Q: What is the target, and where does the antibody Fv sit on it? These are the starting sequences.

Target: MDWKNCIQKRIAKEIQVDPNLKKALLMASQKKKDTNRLIPLNDTTASTKICIIYDALREILEATAVIKGYKIYNNECYTSFLKEILKESSWGDQFDSIRIIRNDLNYYGKDITANEAKTILQRMEELEEKIKKKYL

Antibody: VH: EVQLVESGGGLVQPGGSLRLSCAASGFTLSYYVIHWVRQAPGKGLEWVAYINTYEGDTSYADSVKGRFTISADTSKNTAYLQMNSLRAEDTAVYYCARGKVYGPLPYWGQGTLVTVSS VL: DIQMTQSPSSLSASVGDRVTITCRASQSVFIFLAWYQQKPGKAPKLLIYSASKLQSGVPSRFSGSRSGTDFTLTISSLQPEDFATYYCQQYFFSSDGYTFGQGTKVEIK

A: It is an archaeal HEPN domain-containing protein. The site is mostly helical: VH meets a polar stretch from Ser89 to Ser97, while VL covers Ile98, Ile101 and Ile120, bordered by Asp104, Glu116 and Arg123. All structures and binding changes here are computed predictions, not measurements. Numbering is sequential along each chain; binder residues carry VH or VL, and unlabelled ones are the target's.

Q: With VH Tyr31Ile + VL Ser52Val, does the binder become less sticky?

A: No, it is predicted to be about equally sticky. VH Ile31 gives up the tyrosine's packing against Ser89 and only grazes Lys83 and Glu84, while VL Val52 loses a faint touch on Lys110. New contacts from VH Val101 to Ser90 and Asp93 may compensate. The starting design remains the current lead.

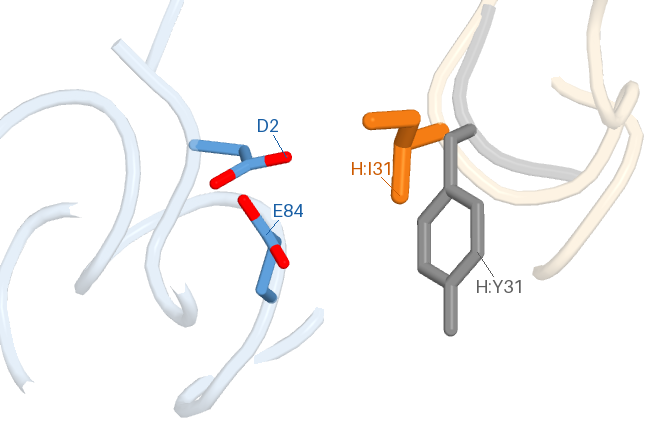
VH Tyr31Ile near Asp2 and Glu84, with the old binder overlaid on the new pose, the old side chain gray, the new orange and target residues blue. The close-ups each come from a single predicted structure, whose polar contacts are dashed; some don't hold up in repeat predictions, and the text doesn't count them.

Q: Can VH Tyr31Glu + VH Val101Thr + VL Ile31Tyr be regarded as beneficial?

A: No, it is predicted to be detrimental. Beforehand, VH Tyr31 rests on Ser89, VH Val101 brushes Ser90, Asp93 and Ser97, and VL Ile31 lies against Asp104. The variant cannot be placed reliably, so contacts don't explain the decline.

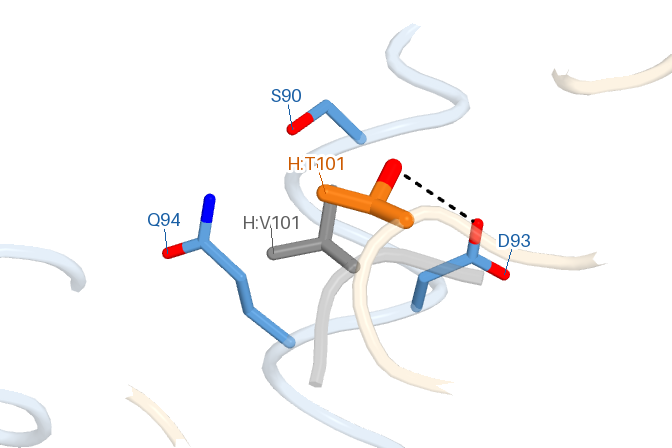
VH Val101Thr beside Ser90, Asp93 and Gln94.

Q: Would VL Phe30Tyr make a stronger or weaker binder?

A: Neither; predicted binding is comparable. The ring still lies against Ile101 and Ile112, and the tyrosine hydrogen-bonds to Asp104. However, the binder shifts and VL Ser28 loses its bond to Glu116, so gains and losses may cancel.

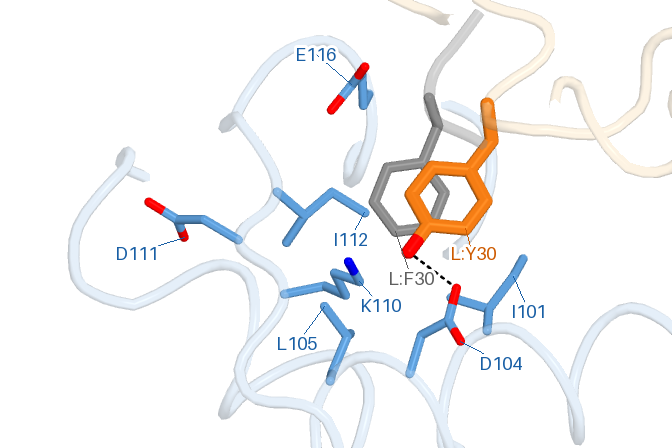
VL Phe30Tyr among Ile101, Asp104, Ile112 and Glu116.

Q: Does VH Glu55Leu + VL Phe30His + VL Ser94Tyr make it less sticky?

A: Yes, far less, by prediction. The swaps remove the VH carboxylate that bonds to Trp91, put a more polar VL ring where Ile101 and Ile112 were covered, and add bulk near Arg123. No dependable pose emerges, and no single swap can be blamed.

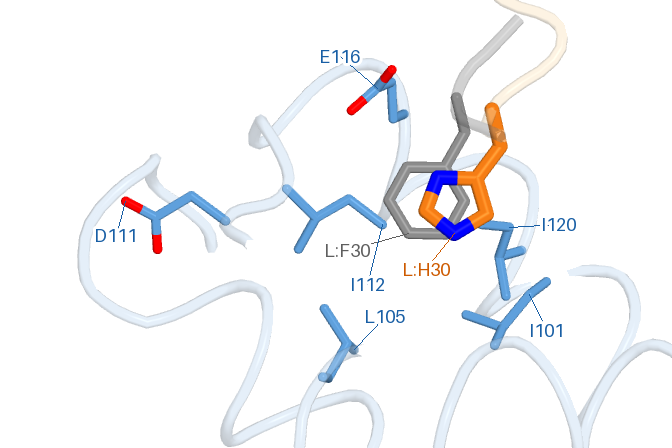
VL Phe30His with Ile101, Ile112, Glu116 and Ile120.

Q: Is VL Ser28Lys beneficial for engaging the target?

A: Yes, the predicted benefit is large, and this becomes the current lead. In CDR-L1, the serine bonds to Glu116. The lysine reaches the backbone of Asp111 while its own backbone bonds to Glu116, so a long, positive side chain seems to suit this acidic edge in this design. Elsewhere, VH Tyr54 gains a bond to Glu88, though salt bridges from VH Lys100 to Asp96 and VL Arg66 to Glu116 disappear.

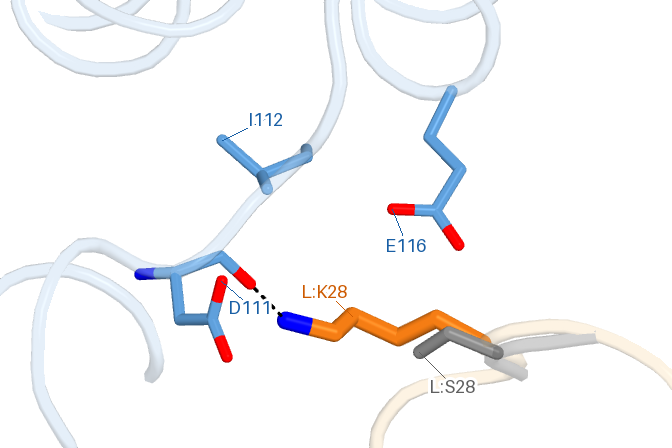
VL Ser28Lys near Asp111, Ile112 and Glu116, with the old binder overlaid on the new pose.

Q: Would you call VH Asn52Asp + VH Asp57Glu + VH Tyr102Trp stronger or weaker?

A: Weaker, in the prediction. VH Asp52 keeps the bond to Ser90, and VH Glu57 gains a salt bridge to Arg123. VH Trp102 still covers Gln94 and Ser97 but leans on Arg123 instead of hydrogen-bonding to it. VH Glu55 loses its bond to Ser90. These mixed changes reveal no clear cause.

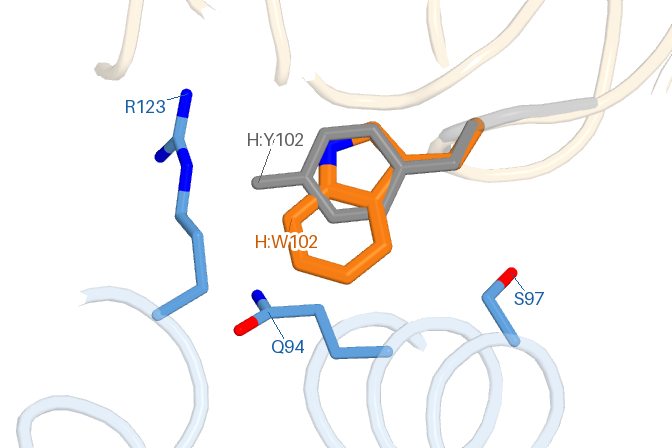
VH Tyr102Trp beside Gln94, Ser97 and Arg123.

Q: With VL Phe30Ser + VL Phe92Leu + VL Gly97Lys, is the binder less sticky?

A: No, it is predicted to be stickier, and all three swaps enter the current lead. VL Phe30 lay across a patch including Ile101, Leu105 and Ile112; the serine instead bonds to Asp104 and touches Tyr108. VL Leu92 trades Ile120 for Tyr108, which VL Lys28 also meets. VL Lys97 makes no lasting contact. Smaller side chains may let these loops gather around Tyr108, but the credit cannot be divided.

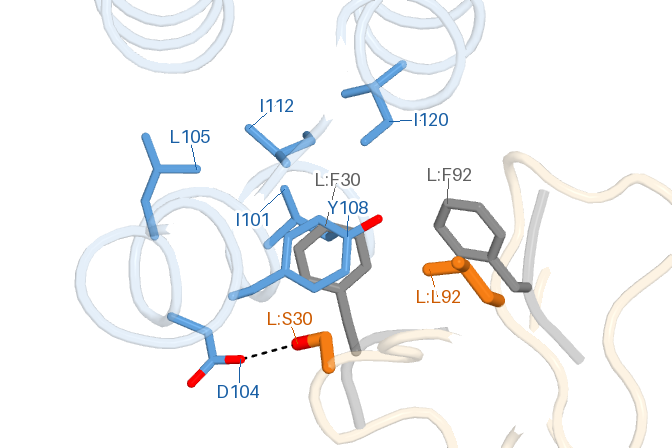
VL Phe30Ser + VL Phe92Leu among Ile101, Asp104, Tyr108 and Ile120.

Q: Can VH Val101Asn + VL Ser30Arg + VL Ser94His be counted as beneficial?

A: No, it is modelled as strongly detrimental. VH Asn101 bonds to Ser90 but drops the valine's packing against Gln94. VL Arg30 forms salt bridges with Asp104 and Glu116 but leaves Tyr108, and VL His94 adds a bond to Glu116. Polar groups must shed water to pair up, so the new bonds may not repay the lost packing.

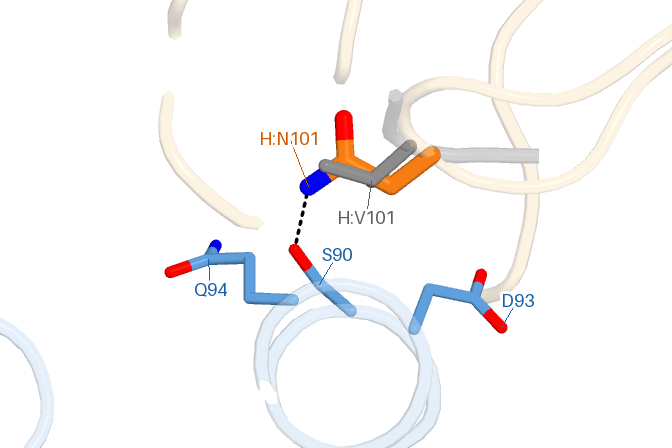
VH Val101Asn with Ser90, Asp93 and Gln94.

Q: Is the binder stronger or weaker after VH Val101Ser + VL Ser30Ala + VL Ser94Thr?

A: Much weaker, as computed. VH Ser101 likewise bonds to Ser90 and loses Gln94. VL Ala30 has no hydroxyl for Asp104, and both it and VL Lys28 come off Tyr108. VL Thr94 keeps the serine's contacts with Thr119 and Ile120, which suggests, without proving, that the other two swaps matter more.

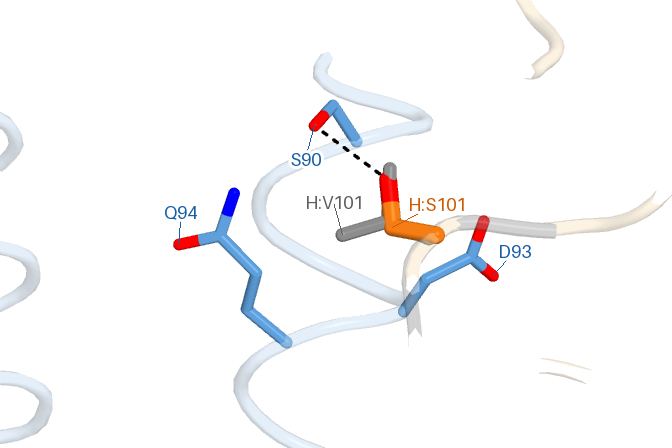
VH Val101Ser next to Ser90, Asp93 and Gln94.

Q: Does VL Phe93Asp leave the binder less sticky?

A: Yes, predicted stickiness falls sharply. This CDR-L3 phenylalanine nestles against Ser97, Ile98, Ile101, Ile120 and Arg123, whereas aspartate merely skims Arg123. A short, charged group apparently cannot replace a ring over these isoleucines, even with an arginine nearby.

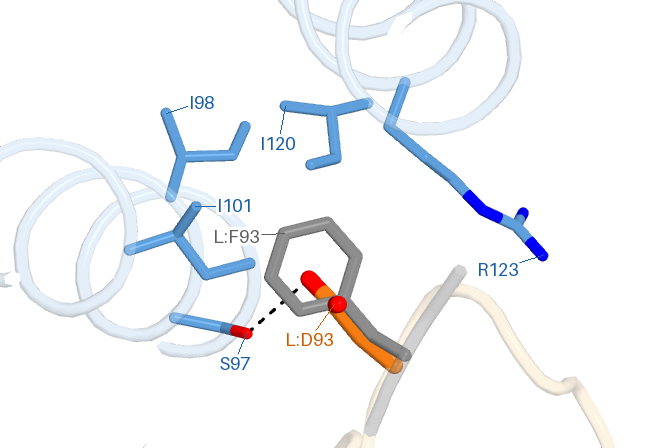
VL Phe93Asp among Ser97, Ile98, Ile101, Ile120 and Arg123.

Q: Would VH Lys100Trp + VH Tyr102Thr + VL Ser30Val benefit engagement?

A: No, it is expected to be very detrimental. In the current lead, VH Lys100 lies against Asp93, VH Tyr102 covers Gln94 and Ser97, and VL Ser30 bonds to Asp104. Valine's side chain cannot make that bond, but the variant's placement is too uncertain to say more.

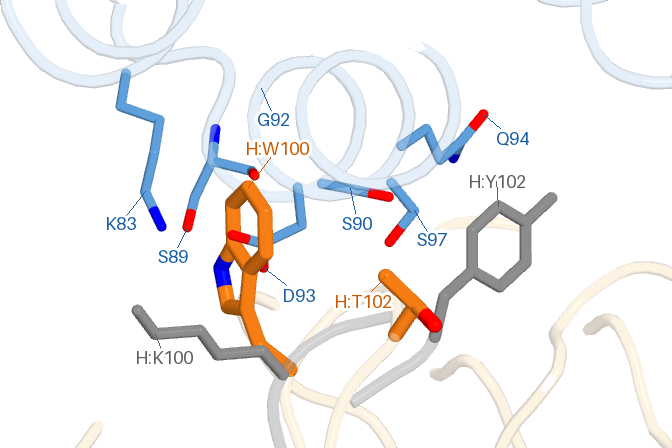
VH Lys100Trp + VH Tyr102Thr near Asp93, Gln94 and Ser97, with the variant overlaid on the earlier pose.

Q: Would VH Lys100Arg + VL Ser30Leu + VL Phe32Met give a stronger or weaker binder?

A: A far weaker one is predicted. VH Arg100 gains salt bridges to Asp93 and Asp96. Yet VL Leu30 exchanges Asp104 and Tyr108 for Ile101 and Ile112, and VL Met32 keeps Ile101 while losing Ser97 and Ile100. The CDR-L1 losses plausibly outweigh the added charge pairing.

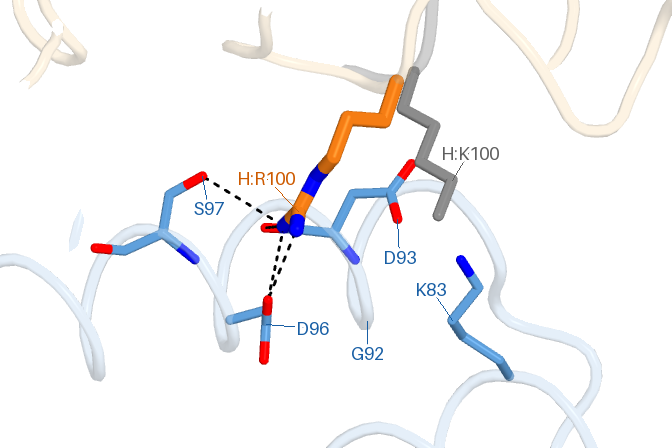
VH Lys100Arg with Lys83, Asp93, Asp96 and Ser97.

Q: With VH Tyr54Glu + VL Phe93Leu + VL Asp96Ser, does stickiness drop?

A: Yes, it is modelled as less sticky. VH Glu54 bonds to the Ser90 backbone but puts a negative charge near Glu88, the tyrosine's former partner. VL Leu93 retains most of the ring's contacts but misses Ile120, and VL Ser96 forfeits the salt bridge to Arg123. Thinner coverage around Ile120 and Arg123 may be responsible, though no swap is isolated.

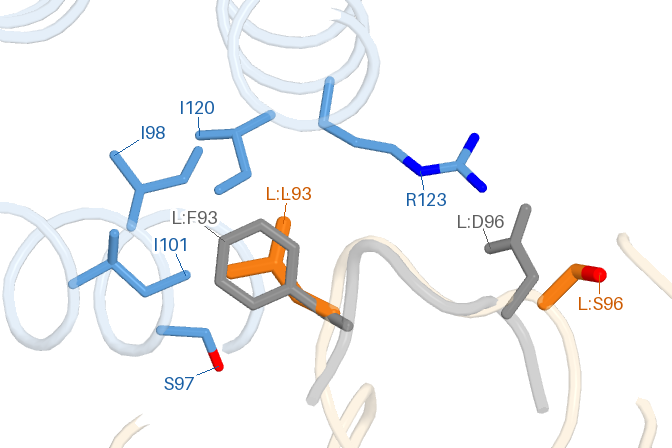
VL Phe93Leu + VL Asp96Ser near Ile98, Ile101, Ile120 and Arg123.

Q: Can VH Tyr102Trp + VH Pro106Asp be regarded as beneficial?

A: Yes, it is predicted to be beneficial, and both CDR-H3 swaps join the current lead. VH Trp102 keeps Gln94 and Ser97 and extends to Ile98 and Arg123. Neither residue at VH 106 holds on to the target, though the swap could alter the loop. The broader ring may help, but it also appears in an earlier losing variant, so its companions or background probably matter.

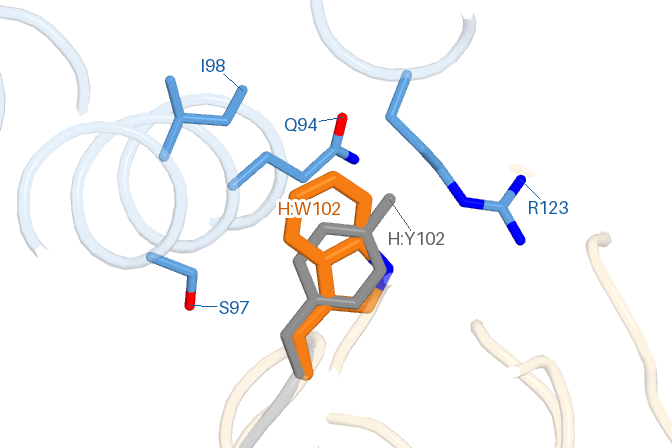
VH Tyr102Trp against Gln94, Ser97, Ile98 and Arg123.

Q: If VL Lys28Asp were made, would the binder be stronger or weaker?

A: Much weaker, by prediction. The lysine rests against Tyr108 and Asp111; aspartate gives up both for a salt bridge to Lys110. Across the interface, VH Val101 loses Asp93 and VH Tyr31 loses Ser89. A negative charge near Asp111 may unsettle the wider fit.

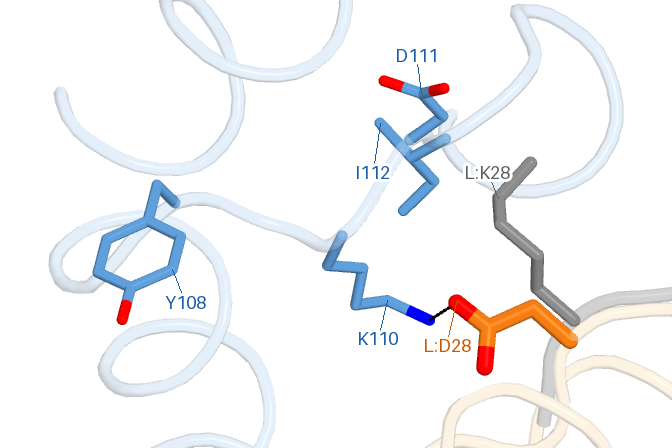
VL Lys28Asp beside Tyr108, Lys110, Asp111 and Ile112.

Q: Is the VL Leu92Asp variant less sticky?

A: Yes, far less, as modelled. Leucine sits against Tyr108, while aspartate finds no stable partner. The binder shifts, VL Lys28 and VL Ser30 both leave Tyr108, and VL Ser30 loses its bond to Asp104. This nonpolar contact seems to support the whole cluster.

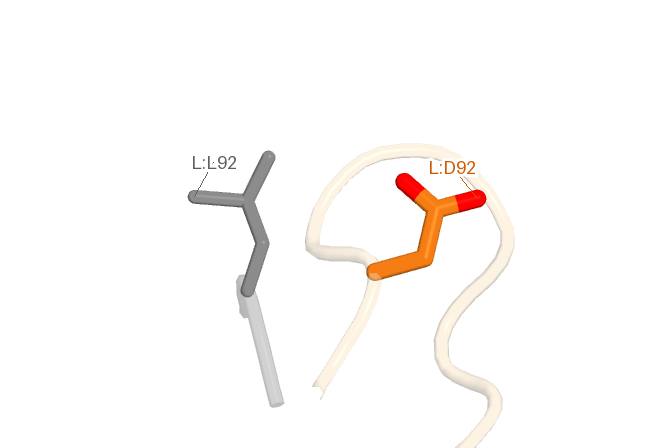
VL Leu92Asp, with the old binder overlaid on the new pose and no target residue near enough to draw.

Q: Does VH Tyr54Glu + VL Lys28Ser benefit engagement?

A: No, it is predicted to be inconsequential, so the current lead stays. VH Glu54 again trades the Glu88 bond for one to the Ser90 backbone, with like charges close together. VL Ser28 loses Asp111 but retains Tyr108. Lysine may matter less once the loop rests on Tyr108, or the two swaps may offset each other.

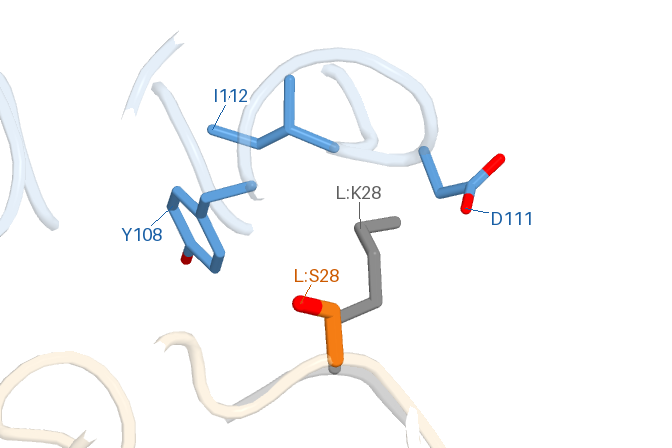
VL Lys28Ser near Tyr108, Asp111 and Ile112.

Q: Which design is best overall?

A: The one carrying VH Tyr102Trp + VH Pro106Asp + VL Ser28Lys + VL Phe30Ser + VL Phe92Leu + VL Gly97Lys. Its predicted binding is far better than the starting design's, and its interface is modelled with confidence.

Final sequence: VH: EVQLVESGGGLVQPGGSLRLSCAASGFTLSYYVIHWVRQAPGKGLEWVAYINTYEGDTSYADSVKGRFTISADTSKNTAYLQMNSLRAEDTAVYYCARGKVWGPLDYWGQGTLVTVSS VL: DIQMTQSPSSLSASVGDRVTITCRASQKVSIFLAWYQQKPGKAPKLLIYSASKLQSGVPSRFSGSRSGTDFTLTISSLQPEDFATYYCQQYLFSSDKYTFGQGTKVEIK

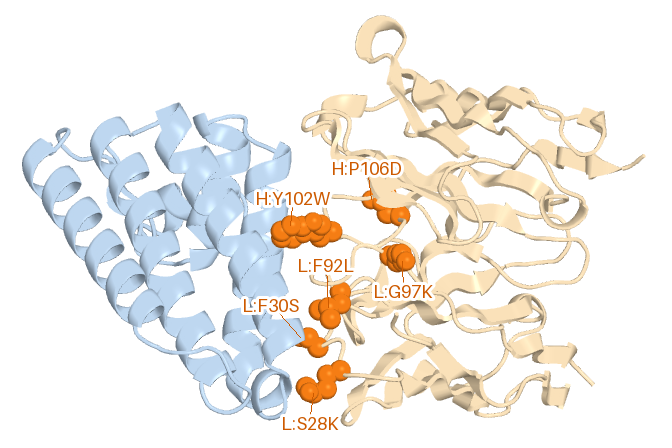
The whole final complex, with the target pale blue, the binder pale orange and side chains that differ from the start as orange spheres.

Q: What does this target want from a binder?

A: The predictions favor two nonpolar anchors: VL Phe93 over Ile98, Ile101 and Ile120, and VL Leu92 against Tyr108. Around them, they favor a small hydrogen-bonding residue at VL 30 for Asp104, a ring at VL 32 for Ile100 and Ile101, and an acid at VL 96 for Arg123. In CDR-H3, they favor VH Val101 along Ser90, Asp93 and Gln94, and a broad aromatic at VH 102. These surrounding preferences rest mostly on combined swaps and are less certain. Lysine suits VL 28, although serine appears tolerable in the final setting.

They disfavor aspartate at VL 28, VL 92 or VL 93, and giving up close packing for extra polar bonds: several variants gain salt bridges and are still predicted to bind much more weakly.